The binder, a nanobody, covers a sheet of strands on the B3 domain-containing protein At1g16640 from Arabidopsis thaliana. Leucine, isoleucine and tyrosine side chains form a hydrophobic patch there, bordered by polar residues and loops.

Target sequence: MADTGEVQFMKPFISEKSSKSLEIPLGFNEYFPAPFPITVDLLDYSGRSWTVRMKKRGEKVFLTVGWENFVKDNNLEDGKYLQFIYDRDRTFYVIIYGHNMCSEYRDFPQVAVEVDDYENGEEEEDGDDQDKHQ

Starting binder: EVQLVESGGGLVQAGGSLRLSCAASGFNGLIFKMDWYRQAPGKQRVVVASINRSGQTKYSNSVKGRFTISRDNAKNTVYLQMNSLKPEDTAVYYCAALILIMSEKTAYTYWGQGTQVTVSS

Here is the predicted structure of the unmutated complex.
Amino acid sequence: MADTGEVQFMKPFISEKSSKSLEIPLGFNEYFPAPFPITVDLLDYSGRSWTVRMKKRGEKVFLTVGWENFVKDNNLEDGKYLQFIYDRDRTFYVIIYGHNMCSEYRDFPQVAVEVDDYENGEEEEDGDDQDKHQ
Amino acid sequence: EVQLVESGGGLVQAGGSLRLSCAASGFNGLIFKMDWYRQAPGKQRVVVASINRSGQTKYSNSVKGRFTISRDNAKNTVYLQMNSLKPEDTAVYYCAALILIMSEKTAYTYWGQGTQVTVSS
């Protein structure tokens, strides 16, 4: 049975605005614990992580120092969309979607996934868009 | 429909060990975290141990050093090895998983039905 309490948001990547820092949606502030976390980890599905500083400026919260490394390491560019799923502590799980909202998780070693239509799990190749196990 | 199925519960004497398993199935999506919770009679359900996709683990203070969470990503399965069990560990143990459902592009936490662990003196 699903719990509807998961906290998440999605944003387009706009290089003019988000190459150096990322503004977190304003309504998200109530989910941060006390004391306010000065850093968070961004984790992708392949298990890579980036530690990024969070900075509060008035009501707004930004991902700042370290964010640019995430942008560079993932080749973010206009046309990408980012989904952030927050664990209510110090971790955001991040999924990157390309133009047409297809997941770009395809080249990372995967995990074997058990639904055959996804699969490869054992065998993971996707055409021009998607990602591999572990 | 997502299913999380726990197994391995039962009756054990204090000082003994049990290993719980939880397998997730029935979805097209990505598992980011799996957890064990427990609920003792008359108490709130509380987290016992968590493991995320990068292998990071967390434990409640009451079980650190005695319980170990681990996972097998190929099987979408999480385990809880429980050693040095005490009567205070008696509870229903629940598996939980944070799963992104690809068709919805939305993550939810799913729960199993629970498995009873009883530790006798």

All structures and outcomes here come from computation, and none has been measured in an experiment. Each step makes one or two swaps in the parent, the best design so far.

## Step 1: L30I and K105R

Binder L30 in CDR1 rests on target Y45, while binder K105 in CDR3 lies against target Y97 and M101 and hydrogen bonds to Q83 through its backbone. What follows from L30I with K105R?

Prediction: A large loss, with no reliable placement of the binder. Both swaps are chemically conservative, and this step cannot separate their effects.

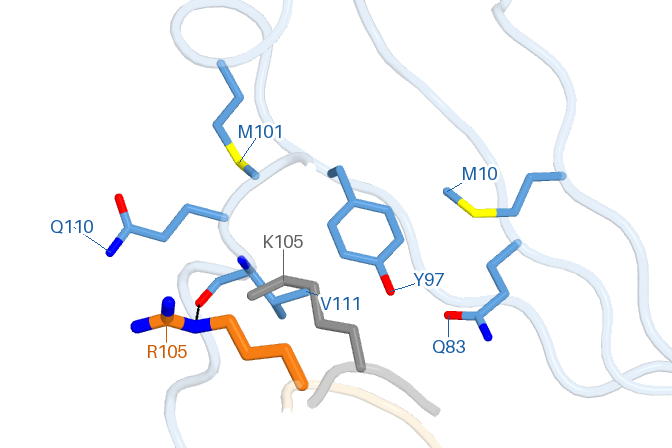
K105R is shown with the old side chain in gray, the new in orange, and target residues including Q83, Y97 and M101 in blue. Here and below, any dashes link polar atoms that lie close in one sampled model; the text counts only contacts that most of the models share.

## Step 2: F32L and A107G

Binder F32 in CDR1 spans target Y45, I85, Y93 and I95. In CDR3, A107 touches target I85 and its backbone bonds to Q8. How do F32L and A107G fare together?

Prediction: The variant ranks lower. In a shifted pose, L32 reaches only target Y93, and G107 bonds to E6 and Q8 but leaves I85. Trimming both side chains may leave too little covering the patch.

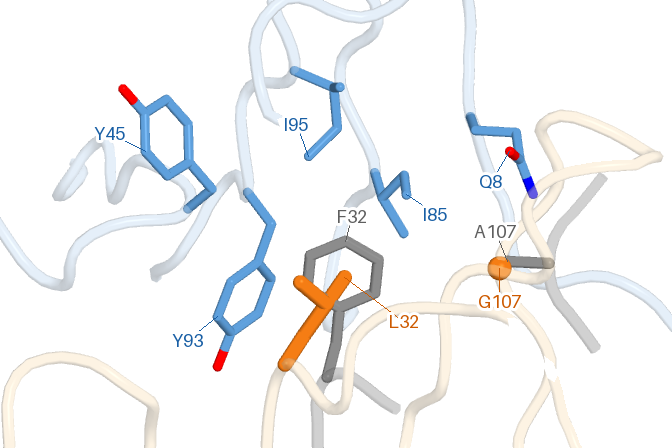
F32L and A107G appear with target Q8, Y45, I85, Y93 and I95.

## Step 3: K105R

The parent's K105 still lies against target Y97 and M101. What does K105R do alone?

Prediction: The ranking is essentially unchanged, and the parent stays. Arginine keeps the backbone bond to target Q83 and now meets M10, V115 and D116. The loss in step 1 thus seems to involve L30I, at least in that combination.

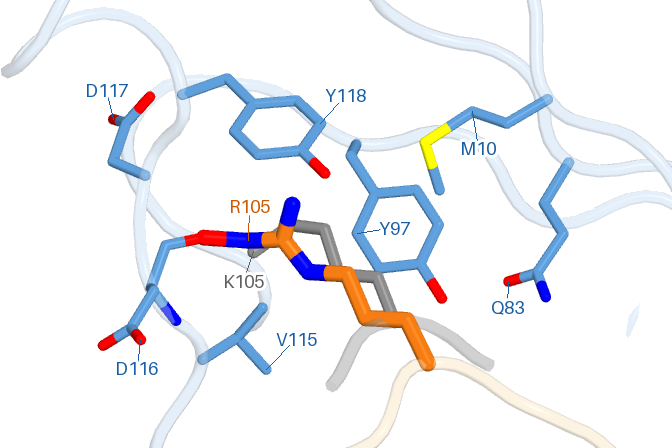
K105R is drawn with target residues including M10, Q83, V115 and D116.

## Step 4: K105G

What if K105G removes the binder side chain that reaches target Y97 and M101?

Prediction: The modelled interface deteriorates sharply, and no dependable pose emerges. Lysine and arginine both offer a long stem and a positive tip, one or both of which probably matter here.

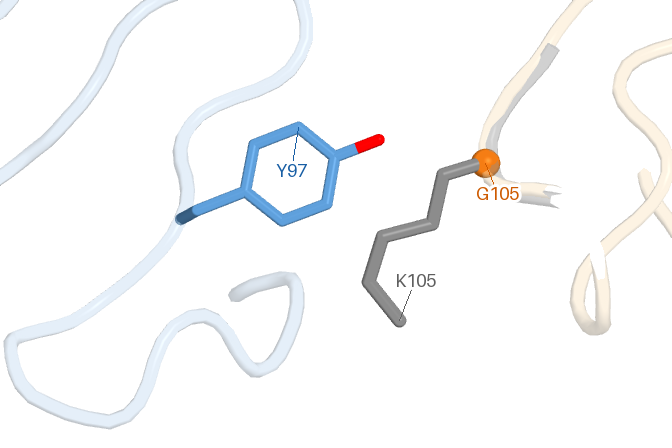
K105G is shown with target Y97.

## Step 5: T106R

Binder T106 in CDR3 only grazes target Q8 and Q83. Does T106R make a difference?

Prediction: The design ranks higher and becomes the parent. Arginine merely brushes target G5, E6, Q8 and Q83, so direct contacts do not explain the gain. Attraction to the acidic E6 is one possibility.

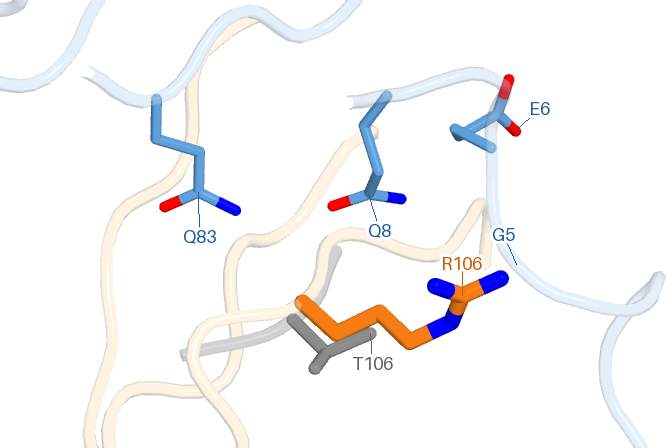
T106R appears with target G5, E6, Q8 and Q83.

## Step 6: A107H

In this parent, A107 sits on target I85 while its backbone hydrogen bonds to E6 and Q8. What comes of A107H?

Prediction: A large loss leaves the binder's position uncertain. With the backbone held so close to the target, there is probably no room for a ring.

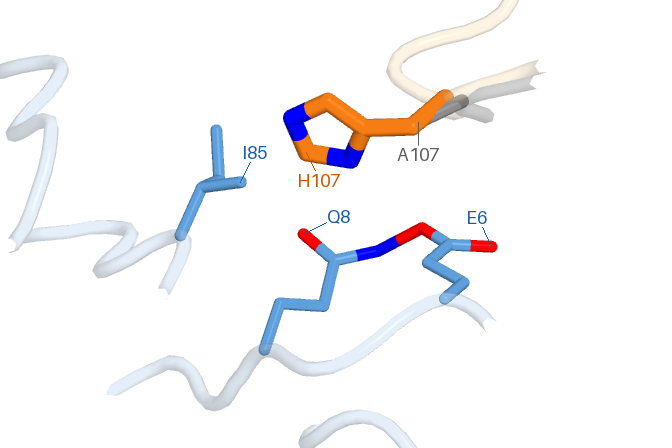
A107H is drawn with target E6, Q8 and I85.

## Step 7: L30M and I31W

Binder L30 leans on target Y45, which its CDR1 neighbour I31 hardly reaches. How does the design respond to L30M with I31W?

Prediction: It ranks lower. Both residues meet Y45 much as before, but the pose moves, parting binder N52 from target L43 and loosening binder K105 against target M101. The added bulk may disturb packing elsewhere.

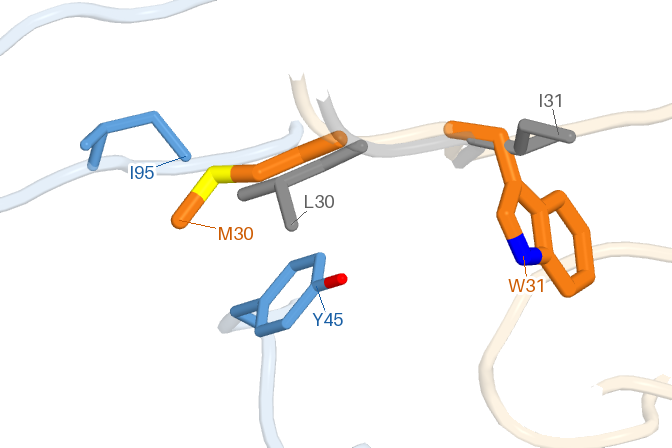
L30M and I31W are shown with target Y45 and I95.

## Step 8: F32L and K105R

Binder F32 covers the hydrophobic patch, and K105 now touches target M10, Y97 and M101. Where does F32L with K105R rank?

Prediction: About level with the parent, which is retained. R105 preserves the lysine's contacts, and L32 holds target I85 and Y93 in a shifted pose. An aromatic ring at binder position 32 appears dispensable in this setting.

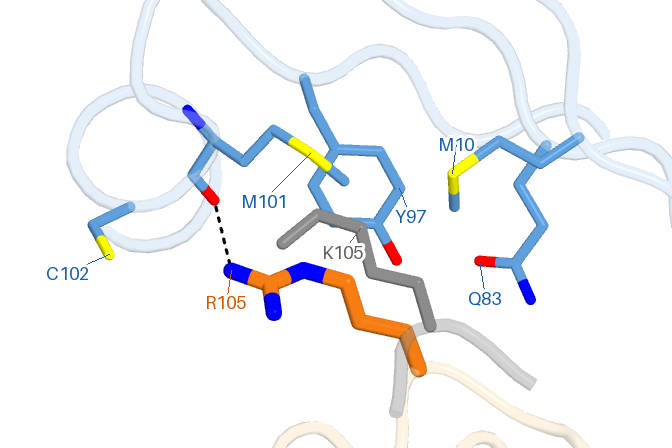
K105R appears with target residues including M10, Q83, Y97 and M101.

## Step 9: K33A and R106T

Binder K33 in CDR1 skims target Y93, and binder R106 lightly touches target G5, E6, Q8 and Q83. What happens with K33A and R106T?

Prediction: The variant ranks far lower, without a trustworthy pose. The drop exceeds what undoing step 5 would suggest, so K33 probably contributes, though its sparse contacts do not show how.

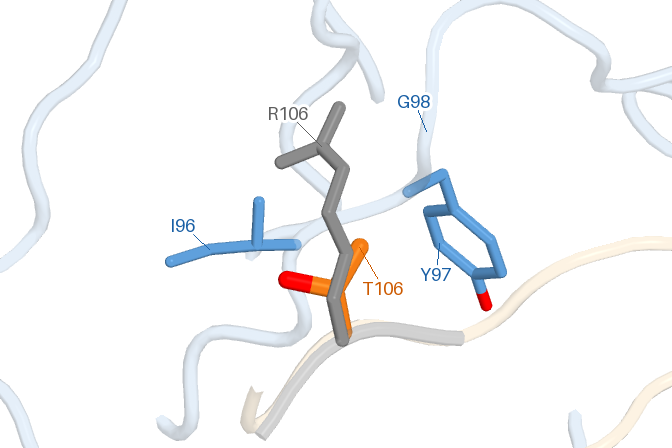
R106T is drawn with target I96, Y97 and G98.

## Step 10: A107G

The methyl group of binder A107 rests on target I85. What is the effect of A107G alone?

Prediction: Little changes in rank, and alanine is kept. The pose shifts and the I85 contact goes, but the backbone bonds to target E6 and Q8 persist. They seem to matter more than the methyl.

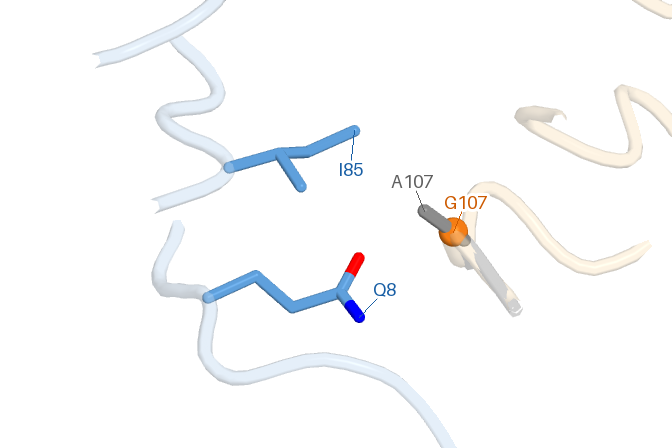
A107G is shown with target Q8 and I85.

## Step 11: T109Y

Binder T109 in CDR3 hydrogen bonds to target E6. How does T109Y compare?

Prediction: The modelled interface deteriorates greatly, with no convincing placement. Tyrosine also carries a hydroxyl, but its large ring may not fit where threonine does.

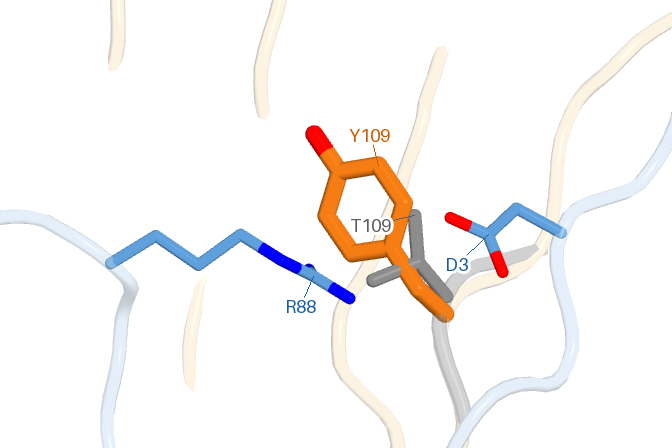
T109Y appears with target D3 and R88.

## Step 12: N52Y and S54W

In the binder's CDR2, N52 touches target L43, and S54 touches L43 and G47. What do N52Y and S54W bring?

Prediction: A large loss. Y52 finds target Y93, and W54 spreads over L43, Y45 and nearby residues, but the binder shifts and its F32 leaves target I85 and Y93. The new rings seem to make contacts at the expense of central packing.

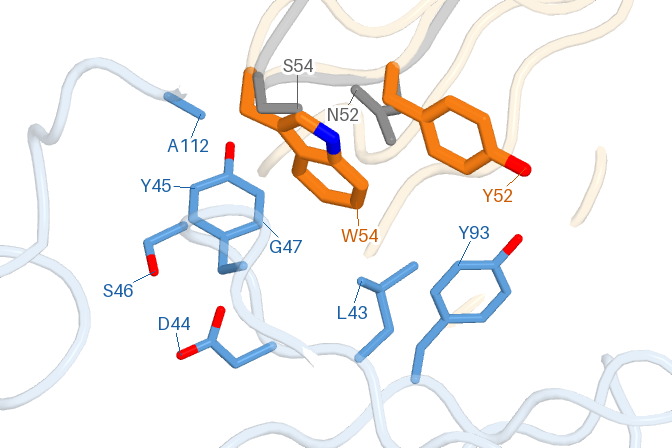
N52Y and S54W are drawn with target residues including L43, Y45, G47 and Y93.

## Step 13: R53I

Binder R53 in CDR2 lies against target Y45 and hydrogen bonds to its backbone. What results from R53I?

Prediction: The modelled interface improves, making this the parent. The pose adjusts, and isoleucine gives up the hydrogen bond but contacts both target Y45 and Y93. A compact hydrophobic side chain plausibly suits these rings better.

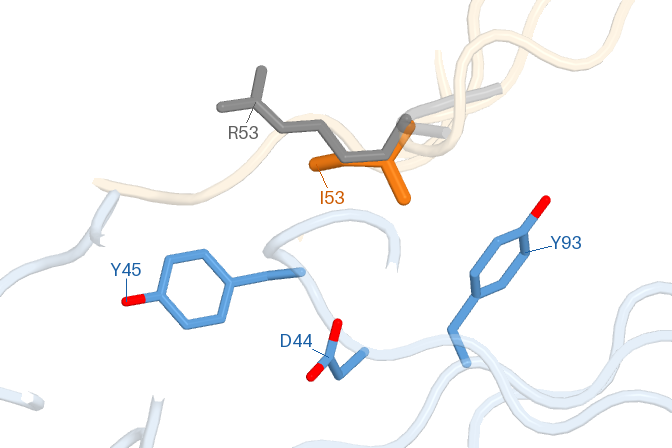
R53I is shown with target D44, Y45 and Y93.

## Step 14: L30I and S54G

Binder L30 still meets target Y45, and binder S54 sits against target L43 and G47. How does L30I with S54G turn out?

Prediction: A gain, and both swaps are kept. I30 touches target Y45 and Y105, while G54 makes little contact. In the shifted pose, binder I53 reaches target L43 and binder M102 reaches target Y105. Glycine may let CDR2 settle closer, but neither swap can be credited alone. The contrast with step 1 suggests that L30I depends on the residues accompanying it.

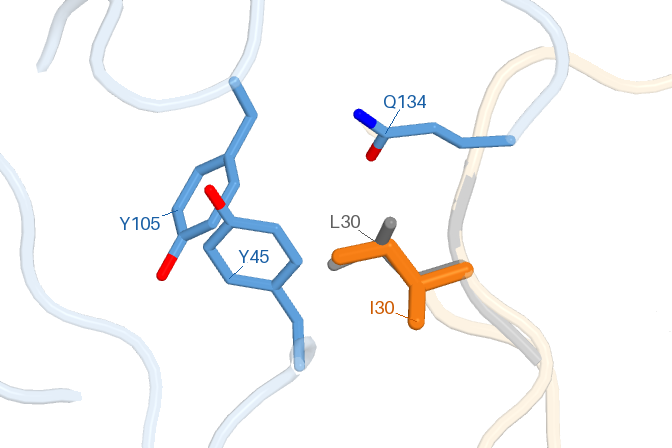
L30I appears with target Y45, Y105 and Q134.

## What the target favors

The best design carries L30I, R53I, S54G and T106R. It ranks far higher than the start, and its interface is confidently predicted.

Final binder: EVQLVESGGGLVQAGGSLRLSCAASGFNGIIFKMDWYRQAPGKQRVVVASINIGGQTKYSNSVKGRFTISRDNAKNTVYLQMNSLKPEDTAVYYCAALILIMSEKRAYTYWGQGTQVTVSS

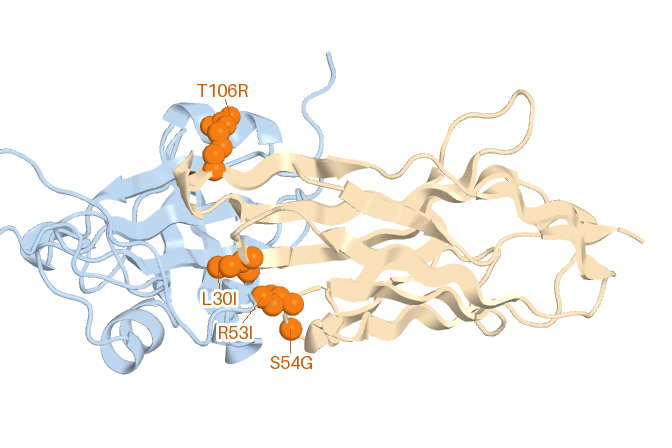
The whole complex shows the target in pale blue, the binder in pale orange, and side chains differing from the start as orange spheres.

The predictions favor hydrophobic coverage of target L43, Y45, I85, Y93 and I95, supplied by binder I30, F32, I53, L98 and L100. Around this patch, binder K58 forms a salt bridge with target D89, and the CDR3 backbone bonds to target E6, Q8 and Q83.

On the binder, they favor a long, positive side chain at 105, arginine over threonine at 106, alanine or glycine at 107, and keeping T109 and probably K33. Glycine at 54 does well alongside I30. They disfavor glycine at 105, rings at 107 or 109, and paired bulky swaps at 30 and 31 or at 52 and 54.